# Fitting a nanobody to a patch of rings, hydroxyls and charges

A protein surface that mixes aromatic rings with hydroxyls and charged groups sets a binder two tasks: cover the greasy parts, and give any polar group it buries a partner in place of water. The site here, formed mostly by strands and loops, is such a surface. It belongs to a DUF1905 domain-containing protein from an Acidimicrobiia bacterium, and the binder is a 120-residue nanobody. All structures and binding effects below are computed, not measured.

Target sequence: MTDRDGGAGYSFSGRLFQTETEAAWVFVGLPAEAADEIAEATTPGRGFGSIRVTARIGSTEWQTSLFPSREFGTYLLPIKRAVRERERIDTGESADVWICLIEQ

Starting nanobody: QVQLVESGGGLVQAGGSLRLSCAASGSGFDITGGGWYRQAPGKQREVVATSILAGPPEYADSVKGRFTISRDNDKNTVDLQMNNLKPEDTADYYCRARLWEDTGKEDDYWGQGTQVTVSS

The predicted pose of the binder on its target:
């Protein structure tokens, strides 16, 4: 696990992609190790099973949720259009992502 | 303040169809999850259908093949298409939606309900 904050969060590089069913959304998938650690560290939450995180790409930090995906075998992190525009990234490109769990 | 408003309920003959619509009022948010629930008189509220971001829709066994849930982020709606309705589908139907706000806030909201009556 790549870690920039002494174990407070998870850092990884991932490719931005869209799914067939959520064409309006752009995602990055967590590496399997990070996904497993997050699944073990969290209690099933209220609502629809998402896990709240702070995310950072480049200079942009925002709060969002991880969404479980059976199709991809991991959690998916949605990357809002505003973030993509500020950081000048889009589908097909890779980004360095940092995430940290927050109170659920 | 965000509110969920259900519409589309009413009286319908068995075998008929209804489309329930759940509209989230306001702006500055995305819908990342939605569901329809129902409660018949004297029974506990039960899940009918759910749709969460990045996952397939899920349905109660009693409605599979007859009901279809959909989310439309551009219209801020969570809809339930109900076909081949049966008297046992008679209930108050409630929308639940998870909204992700531009401020970073993420909460679940419930609508006030819409009555569906299916006559034999």
């Amino acid at each position: 696990m790549t870690d920039r904050d002494g174990g407070a969060g998870y850092s990884f590089s991932g490719r931005l992609f869209q799914t067939e069913t959520e064409a309006a959304w752009v995602f990055v998938g967590l590496p399997a190790e990070a996904a497993d650690e997050i699944a073990e560290a969290t209690t099933p939450g209220r609502g629809f099973g998402s896990i709240r995180v702070t995310a950072r790409i480049g200079s942009t930090e925002w709060q969002t949720s991880l969404f479980p995906s059976r199709e991809f075998g991991t959690y998916l992190l949605p990357i809002k259009r505003a973030v993509r525009e500020r950081e000048r990234i889009d589908t097909g490109e890779s980004a360095d992502v940092w995430i940290c769990l927050i109170e659920q | 303040q965000v509110q969920l408003v259900e519409s589309g309920g009413g009286l319908v003959q068995a075998g008929g169809s209804l489309r329930l619509s759940c509209a989230a009022s306001g702006s500055g948010f995305d819908i990342t999850g939605g569901g329809w629930y129902r409660q018949a008189p004297g029974k506990q509220r039960e899940v009918v259908a759910t749709s969460i971001l990045a996952g397939p829709p899920e349905y109660a066994d009693s409605v599979k093949g007859r009901f279809t849930i959909s989310r439309d982020n551009d219209k801020n709606t969570v809809d339930l298409q109900m076909n081949n309705l049966k008297p046992e589908d008679t209930a108050d139907y409630y929308c639940r939606a998870r909204l992700w706000e531009d401020t970073g806030k993420e909460d679940d909201y419930w609508g006030q309900g819409t009555q569906v009556t299916v006559s034999s």

Residues are numbered sequentially along each chain, without an antibody numbering scheme. In the starting model, the nanobody's CDR1 and CDR2 loops lie against target Trp25, Phe27, Phe48 and Phe67. CDR3 reaches from Phe48 to the target's Gln63–Ser65 strand and Lys80, while framework Arg71 forms a salt bridge with target Glu22. Every edit is made in the nanobody, and each design is compared with its parent, the best design up to that point.

Design 1. G55S+E106V ranks worse than the starting nanobody. Gly55 in CDR2 has no steady target contact, while Glu106 in CDR3 hydrogen-bonds to target Ser65, which a valine side chain cannot do. The variant cannot be placed on the target with confidence, and either edit could be responsible.

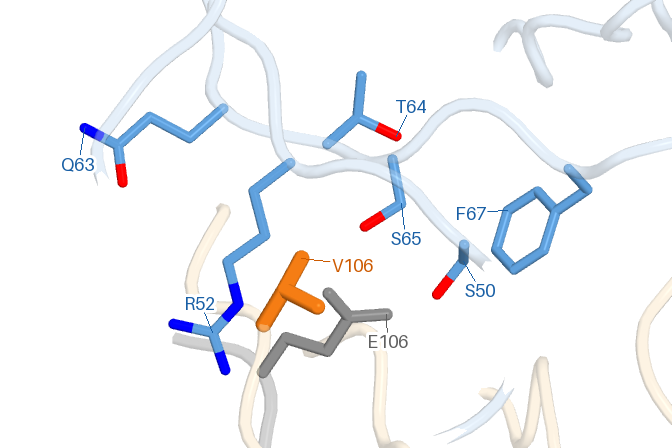
E106V near target Gln63, Thr64 and Ser65, with the old side chain in gray, the new one in orange and target residues in blue. The close-ups each come from a single predicted structure, whose polar contacts are dashed; the discussion ignores those that don't recur across predictions.

Design 2. With D30V+E101D, predicted binding is reduced. In the parent, CDR1's Asp30 rests against target Trp25 and CDR3's Glu101 grazes target Lys80. Valine might seem a natural neighbor for an indole ring, but no reliable pose emerges to show what either new side chain does.

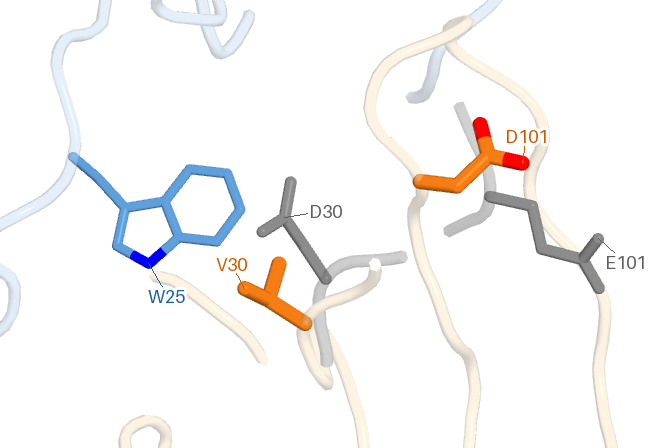
D30V+E101D, with target Trp25.

Design 3. D30K+G104Q+E106S also ranks lower. It reverses the charge beside target Trp25, adds a side chain where Gly104 skims target Arg52 and Gln63, and shortens the residue that bonds to target Ser65. The binding mode is again uncertain, so the starting nanobody remains the parent.

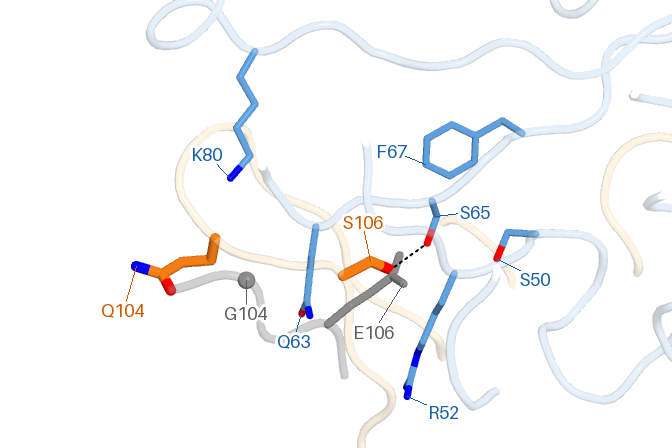
E106S and G104Q, with target Arg52, Gln63 and Ser65.

Design 4. W100E+E106V comes out ahead in the prediction and becomes the parent. Trp100 in CDR3 lies against target Gln63, Thr64 and Lys80. Glu100 still packs on Thr64, but adds hydrogen bonds to Thr64 and Ser65, including the Ser65 backbone, and a salt bridge to Lys80. Val106 gives up its bond to Ser65 and packs on Gln63 and Thr64. A carboxylate plausibly suits these hydroxyls and the lysine better than an indole does, though neither edit is tested alone. Elsewhere, binder Ile52 reaches target Pro68, and binder Arg98 moves against target Arg52, bringing positive charges together.

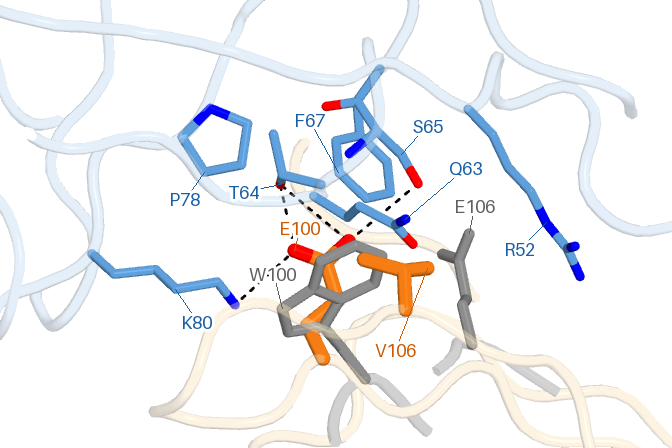
W100E+E106V, with target Gln63, Thr64, Ser65 and Lys80.

Design 5. E100N+D107S is predicted to bind more weakly. Shorter and uncharged, Asn100 keeps a hydrogen bond to target Thr64 but loses the bonds to Ser65 and the salt bridge to Lys80. Asp107 only brushes target Arg52, and Ser107 has no steady contact, so position 100 is the likelier cause.

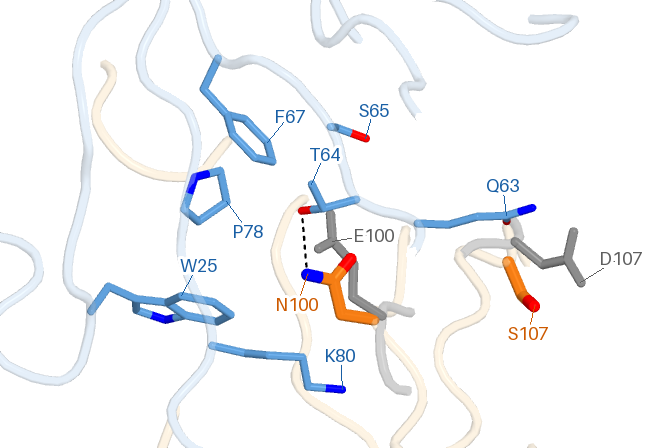
E100N+D107S, with target Thr64, Ser65 and Lys80.

Design 6. T32Y, a single edit in CDR1, ranks far worse. Tyrosine packs on target Trp25 and Phe67 just as threonine does, but the rest of the interface shifts. Binder Ala54 reaches target Leu76, while Glu100 loses its packing and hydrogen bond with target Thr64. The larger ring may be pushing the nanobody out of its seat.

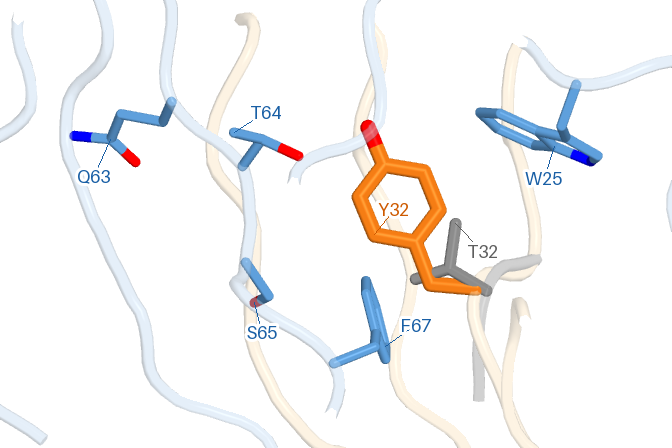
T32Y, with target Trp25, Thr64 and Phe67.

Design 7. E58P+G104A leaves predicted binding essentially unchanged, and the parent is kept. Glu58 in CDR2 has only a glancing contact with target Arg70, which proline drops. Gly104 shares a backbone hydrogen bond with target Gln63, whereas Ala104 merely grazes it. New packing of binder Thr103 on target Trp62, and of Glu100 on target Lys80, may offset the loss.

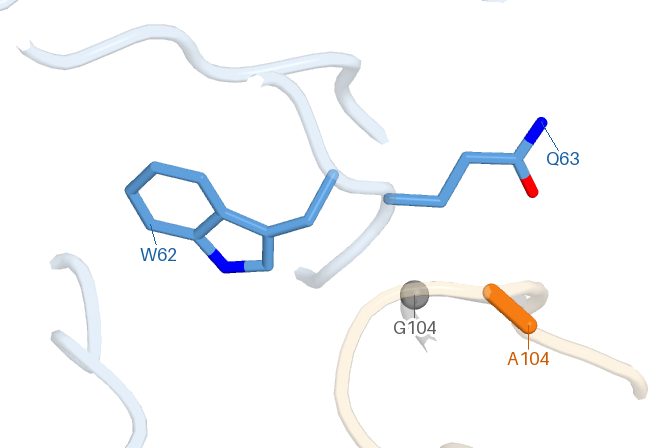
G104A, with target Trp62 and Gln63.

Design 8. G34A+E100G falls behind in the prediction. Position 34 in CDR1 brushes target Phe48 with or without the methyl group. Gly100, however, loses the hydrogen bonds to target Thr64 and Ser65 and keeps only a faint contact with Lys80. As in design 5, removing the carboxylate probably explains the drop.

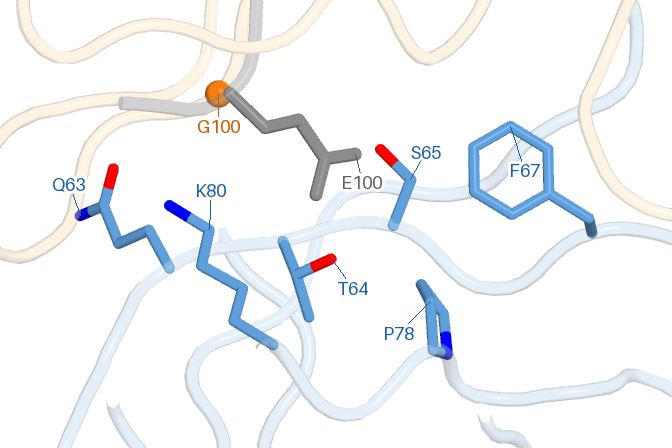
E100G, with target Thr64, Ser65 and Lys80.

Design 9. Predicted binding is greatly reduced by R96N+D108L. In the parent's CDR3, Arg96 packs on target Phe48 and Asp108 forms a salt bridge with target Arg52. Asparagine has much less reach, and leucine cannot pair with a charge. Either could matter, but the variant gives no dependable pose to inspect.

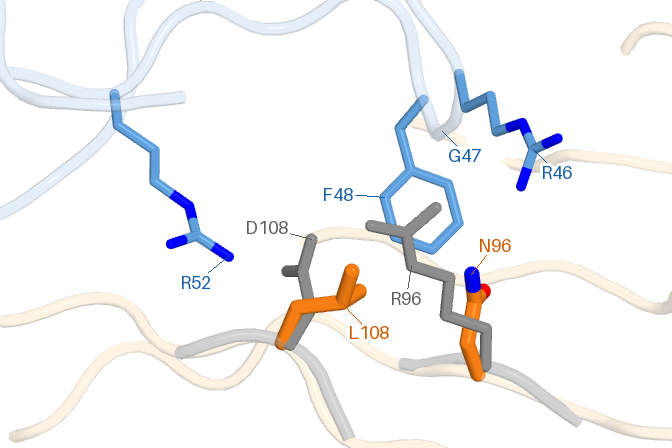
R96N+D108L laid onto the earlier design's pose, with target Phe48 and Arg52.

Design 10. T32L+L53W ranks far lower. Thr32 sits against target Trp25 and Phe67, and Leu53 in CDR2 nestles among those same rings plus target Glu22, Phe27 and Pro78. Both edits add bulk to a closely packed region. Crowding is a reasonable guess, although the model cannot settle on a binding mode.

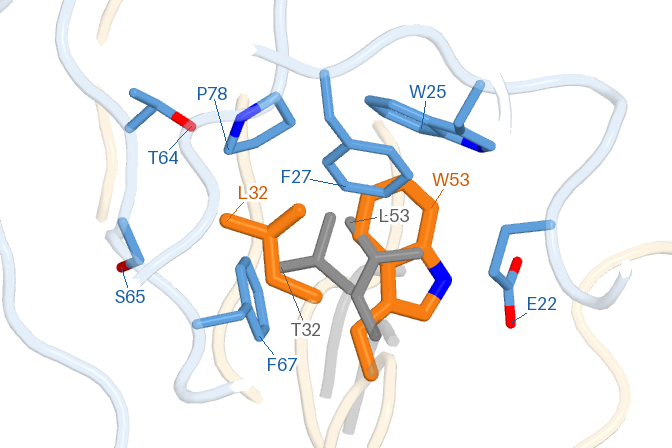
L53W+T32L, with target Trp25, Phe27, Phe67 and Pro78.

Design 11. P56A ranks better and is carried forward. Neither proline nor alanine at this CDR2 position makes steady contact with the target, so the contacts do not explain the gain. Removing proline's backbone constraint may help the loop present nearby Leu53 and Ala54.

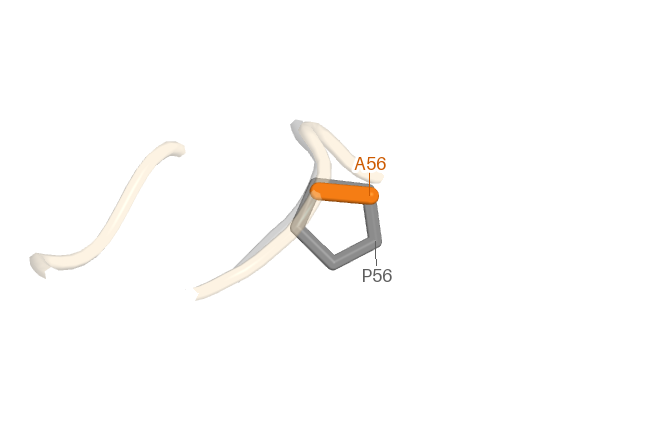
P56A, with no target residue close enough to be drawn.

Design 12. E100W+E101Y is predicted to bind much more weakly. It replaces the carboxylate that engages target Thr64, Ser65 and Lys80, along with the neighboring glutamate whose backbone bonds to Lys80. No trustworthy pose results. Losing Glu100 fits the pattern of designs 5 and 8, though the tyrosine may contribute.

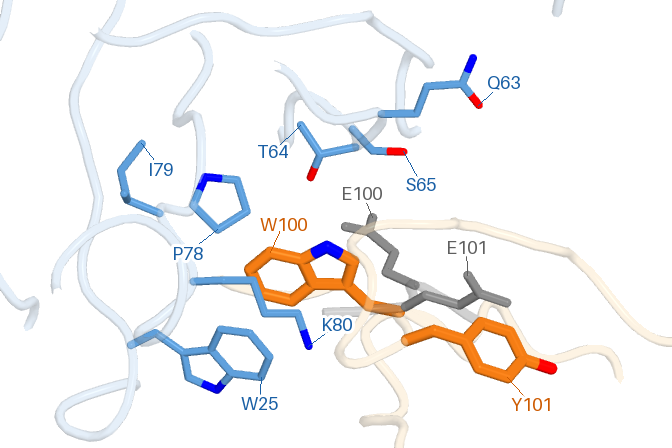
E100W+E101Y, with target Thr64, Ser65 and Lys80.

Design 13. A56M+R98Q+E101Y ranks higher and becomes the parent. Gln98 in CDR3 keeps arginine's packing on target Phe48 and its hydrogen bond to target Ser50. It loses the bond to Ser65, but no longer presses a positive charge against target Arg52, which now bonds to the backbone of binder Gly104. Met56 and Tyr101 make no steady contact. Relief of charge repulsion is a plausible explanation, though it is not isolated. The gain comes despite losses: the bonds from binder positions 100 and 101 to target Lys80 lapse, as does the packing of Thr32 on target Trp25 and of Val106 on target Gln63.

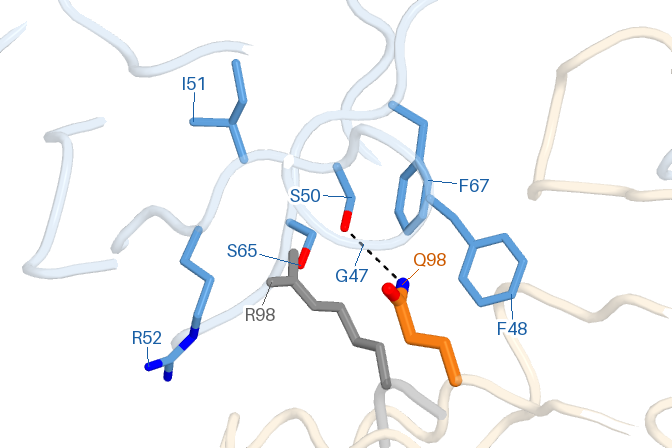
R98Q, with target Phe48, Ser50, Arg52 and Ser65.

Design 14. Y101E+K105Y comes out behind. Glu101 regains its backbone bond to target Lys80, and Thr32 again meets target Trp25. Meanwhile Tyr105 loses the light touch that lysine has on target Arg52, and Gly104 no longer bonds to that arginine. With gains and losses on both sides, the contacts offer no clear cause.

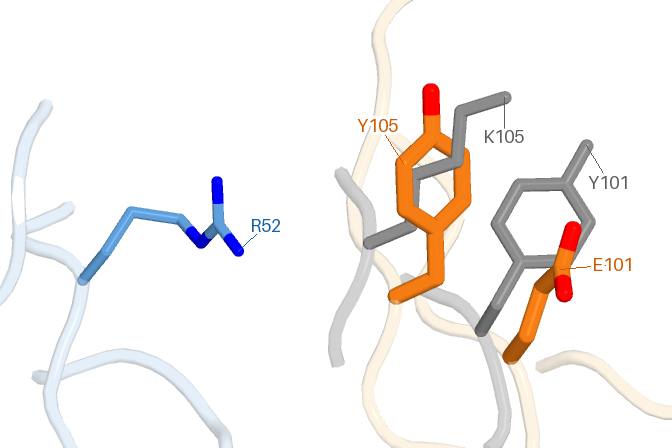
Y101E+K105Y, with target Arg52.

Design 15. T32V+A54H+V106W ranks far worse. His54 keeps alanine's backbone bond to target Glu22 and its packing on Phe27. It also packs on target Thr19, Glu71, Phe72 and Leu76 and hydrogen-bonds to Ser69 and Glu71. Val32 touches target Trp25 as well as Phe67, and Trp106 packs on target Arg52 as valine does. Binder Ile52 loses target Phe67, hinting that the added bulk shifts CDR2. The cause is unresolved, but a wider footprint evidently need not rank higher.

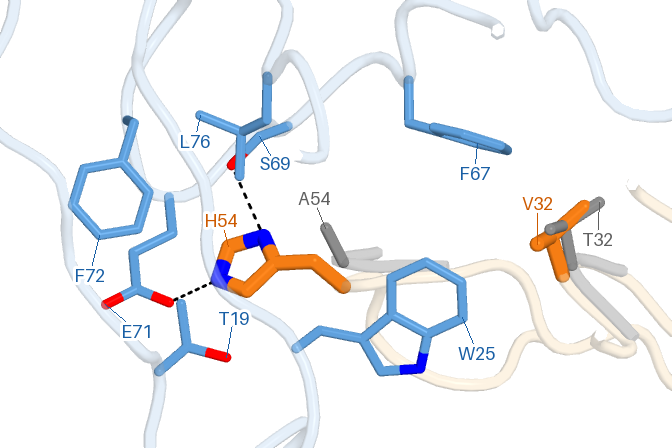
A54H and T32V, with target Thr19, Trp25, Phe67, Ser69, Glu71 and Phe72.

Design 16. With M56R+G104A, predicted binding is improved, and both edits are kept. Arg56, like methionine, has no steady target contact. Ala104 gives up glycine's backbone bond to target Arg52 and only skims Gln63. The gains lie elsewhere: Glu100 recovers its salt bridge to target Lys80, Gln98 bonds to target Ser65, and Thr32 packs on target Trp25, although binder Ile52 slips off target Phe67. The effect appears indirect. G104A is also part of the neutral design 7, so it may depend on context, or Arg56 may be responsible.

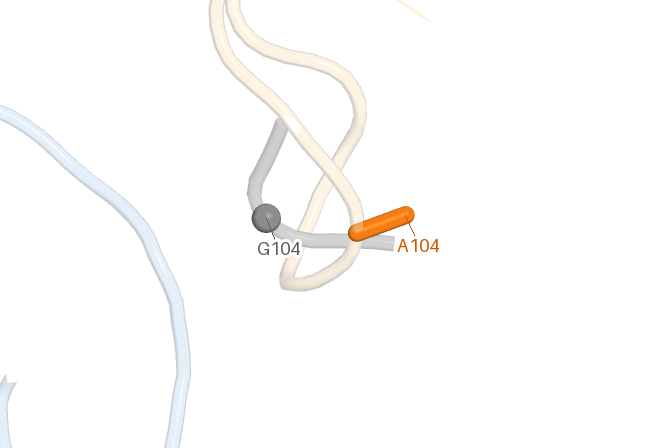
G104A, with the old binder laid onto the new pose and no target residue close enough to be drawn.

Design 17. T50S+T103S+K105L ranks lower. Binder position 50 in CDR2 packs on target Phe48 either way. Thr103 packs on target Trp62 and Lys80 and shares a backbone hydrogen bond with Gln63, whereas Ser103 only grazes Trp62 and Gln63. Binder Gln98 also loses target Ser65. Leu105 gains packing on target Gln63, and the backbones of Tyr101 and Val106 bond to target Lys80 and Arg52, respectively, but these apparently do not compensate. Threonine's methyl group at 103 may help seat the loop.

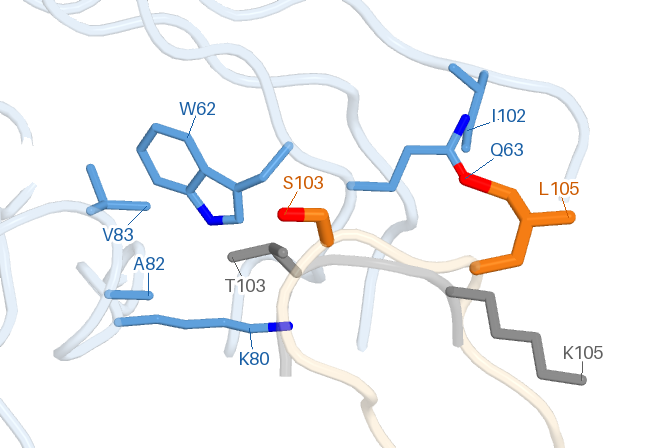
T103S and K105L, with target Trp62, Gln63 and Lys80.

The best design overall is design 16. It ranks far better than the start, has a confidently predicted interface, and carries P56R+R98Q+W100E+E101Y+G104A+E106V.

Final nanobody: QVQLVESGGGLVQAGGSLRLSCAASGSGFDITGGGWYRQAPGKQREVVATSILAGRPEYADSVKGRFTISRDNDKNTVDLQMNNLKPEDTADYYCRAQLEYDTAKVDDYWGQGTQVTVSS

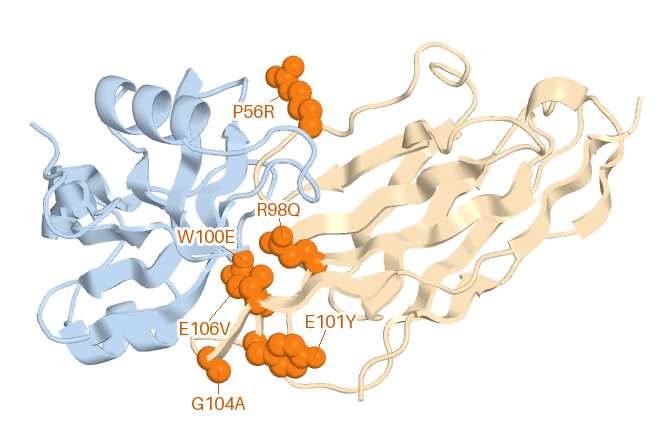
The whole final complex, with the target in pale blue, the nanobody in pale orange and the side chains that differ from the start as orange spheres.

On the target's aromatic side, the predictions favor modest side chains that fit closely. Binder Asp30 and Thr32 cover target Trp25, Leu53 sits among Trp25, Phe27, Phe67 and Pro78, and Ala54 joins framework Arg71 in holding target Glu22. Binder Thr50, Ile52, Arg96 and Gln98 surround target Phe48. Aromatic bulk at binder position 32 is strongly disfavored, and designs that enlarge 53 or 54, or replace Arg96 and Asp108 together, also rank far lower.

On the polar side, the predictions favor a glutamate at binder position 100, within reach of target Thr64, Ser65 and Lys80. Every design that removes it falls behind. They also lean toward a neutral hydrogen-bonding residue at 98, which avoids a like charge beside target Arg52, with threonine at 103 against target Trp62 and valine at 106 against target Arg52 and Thr64. These preferences come from combined edits and are less certain individually. Away from the contacts, proline at binder position 56 is best avoided, since replacing it alone improves predicted binding.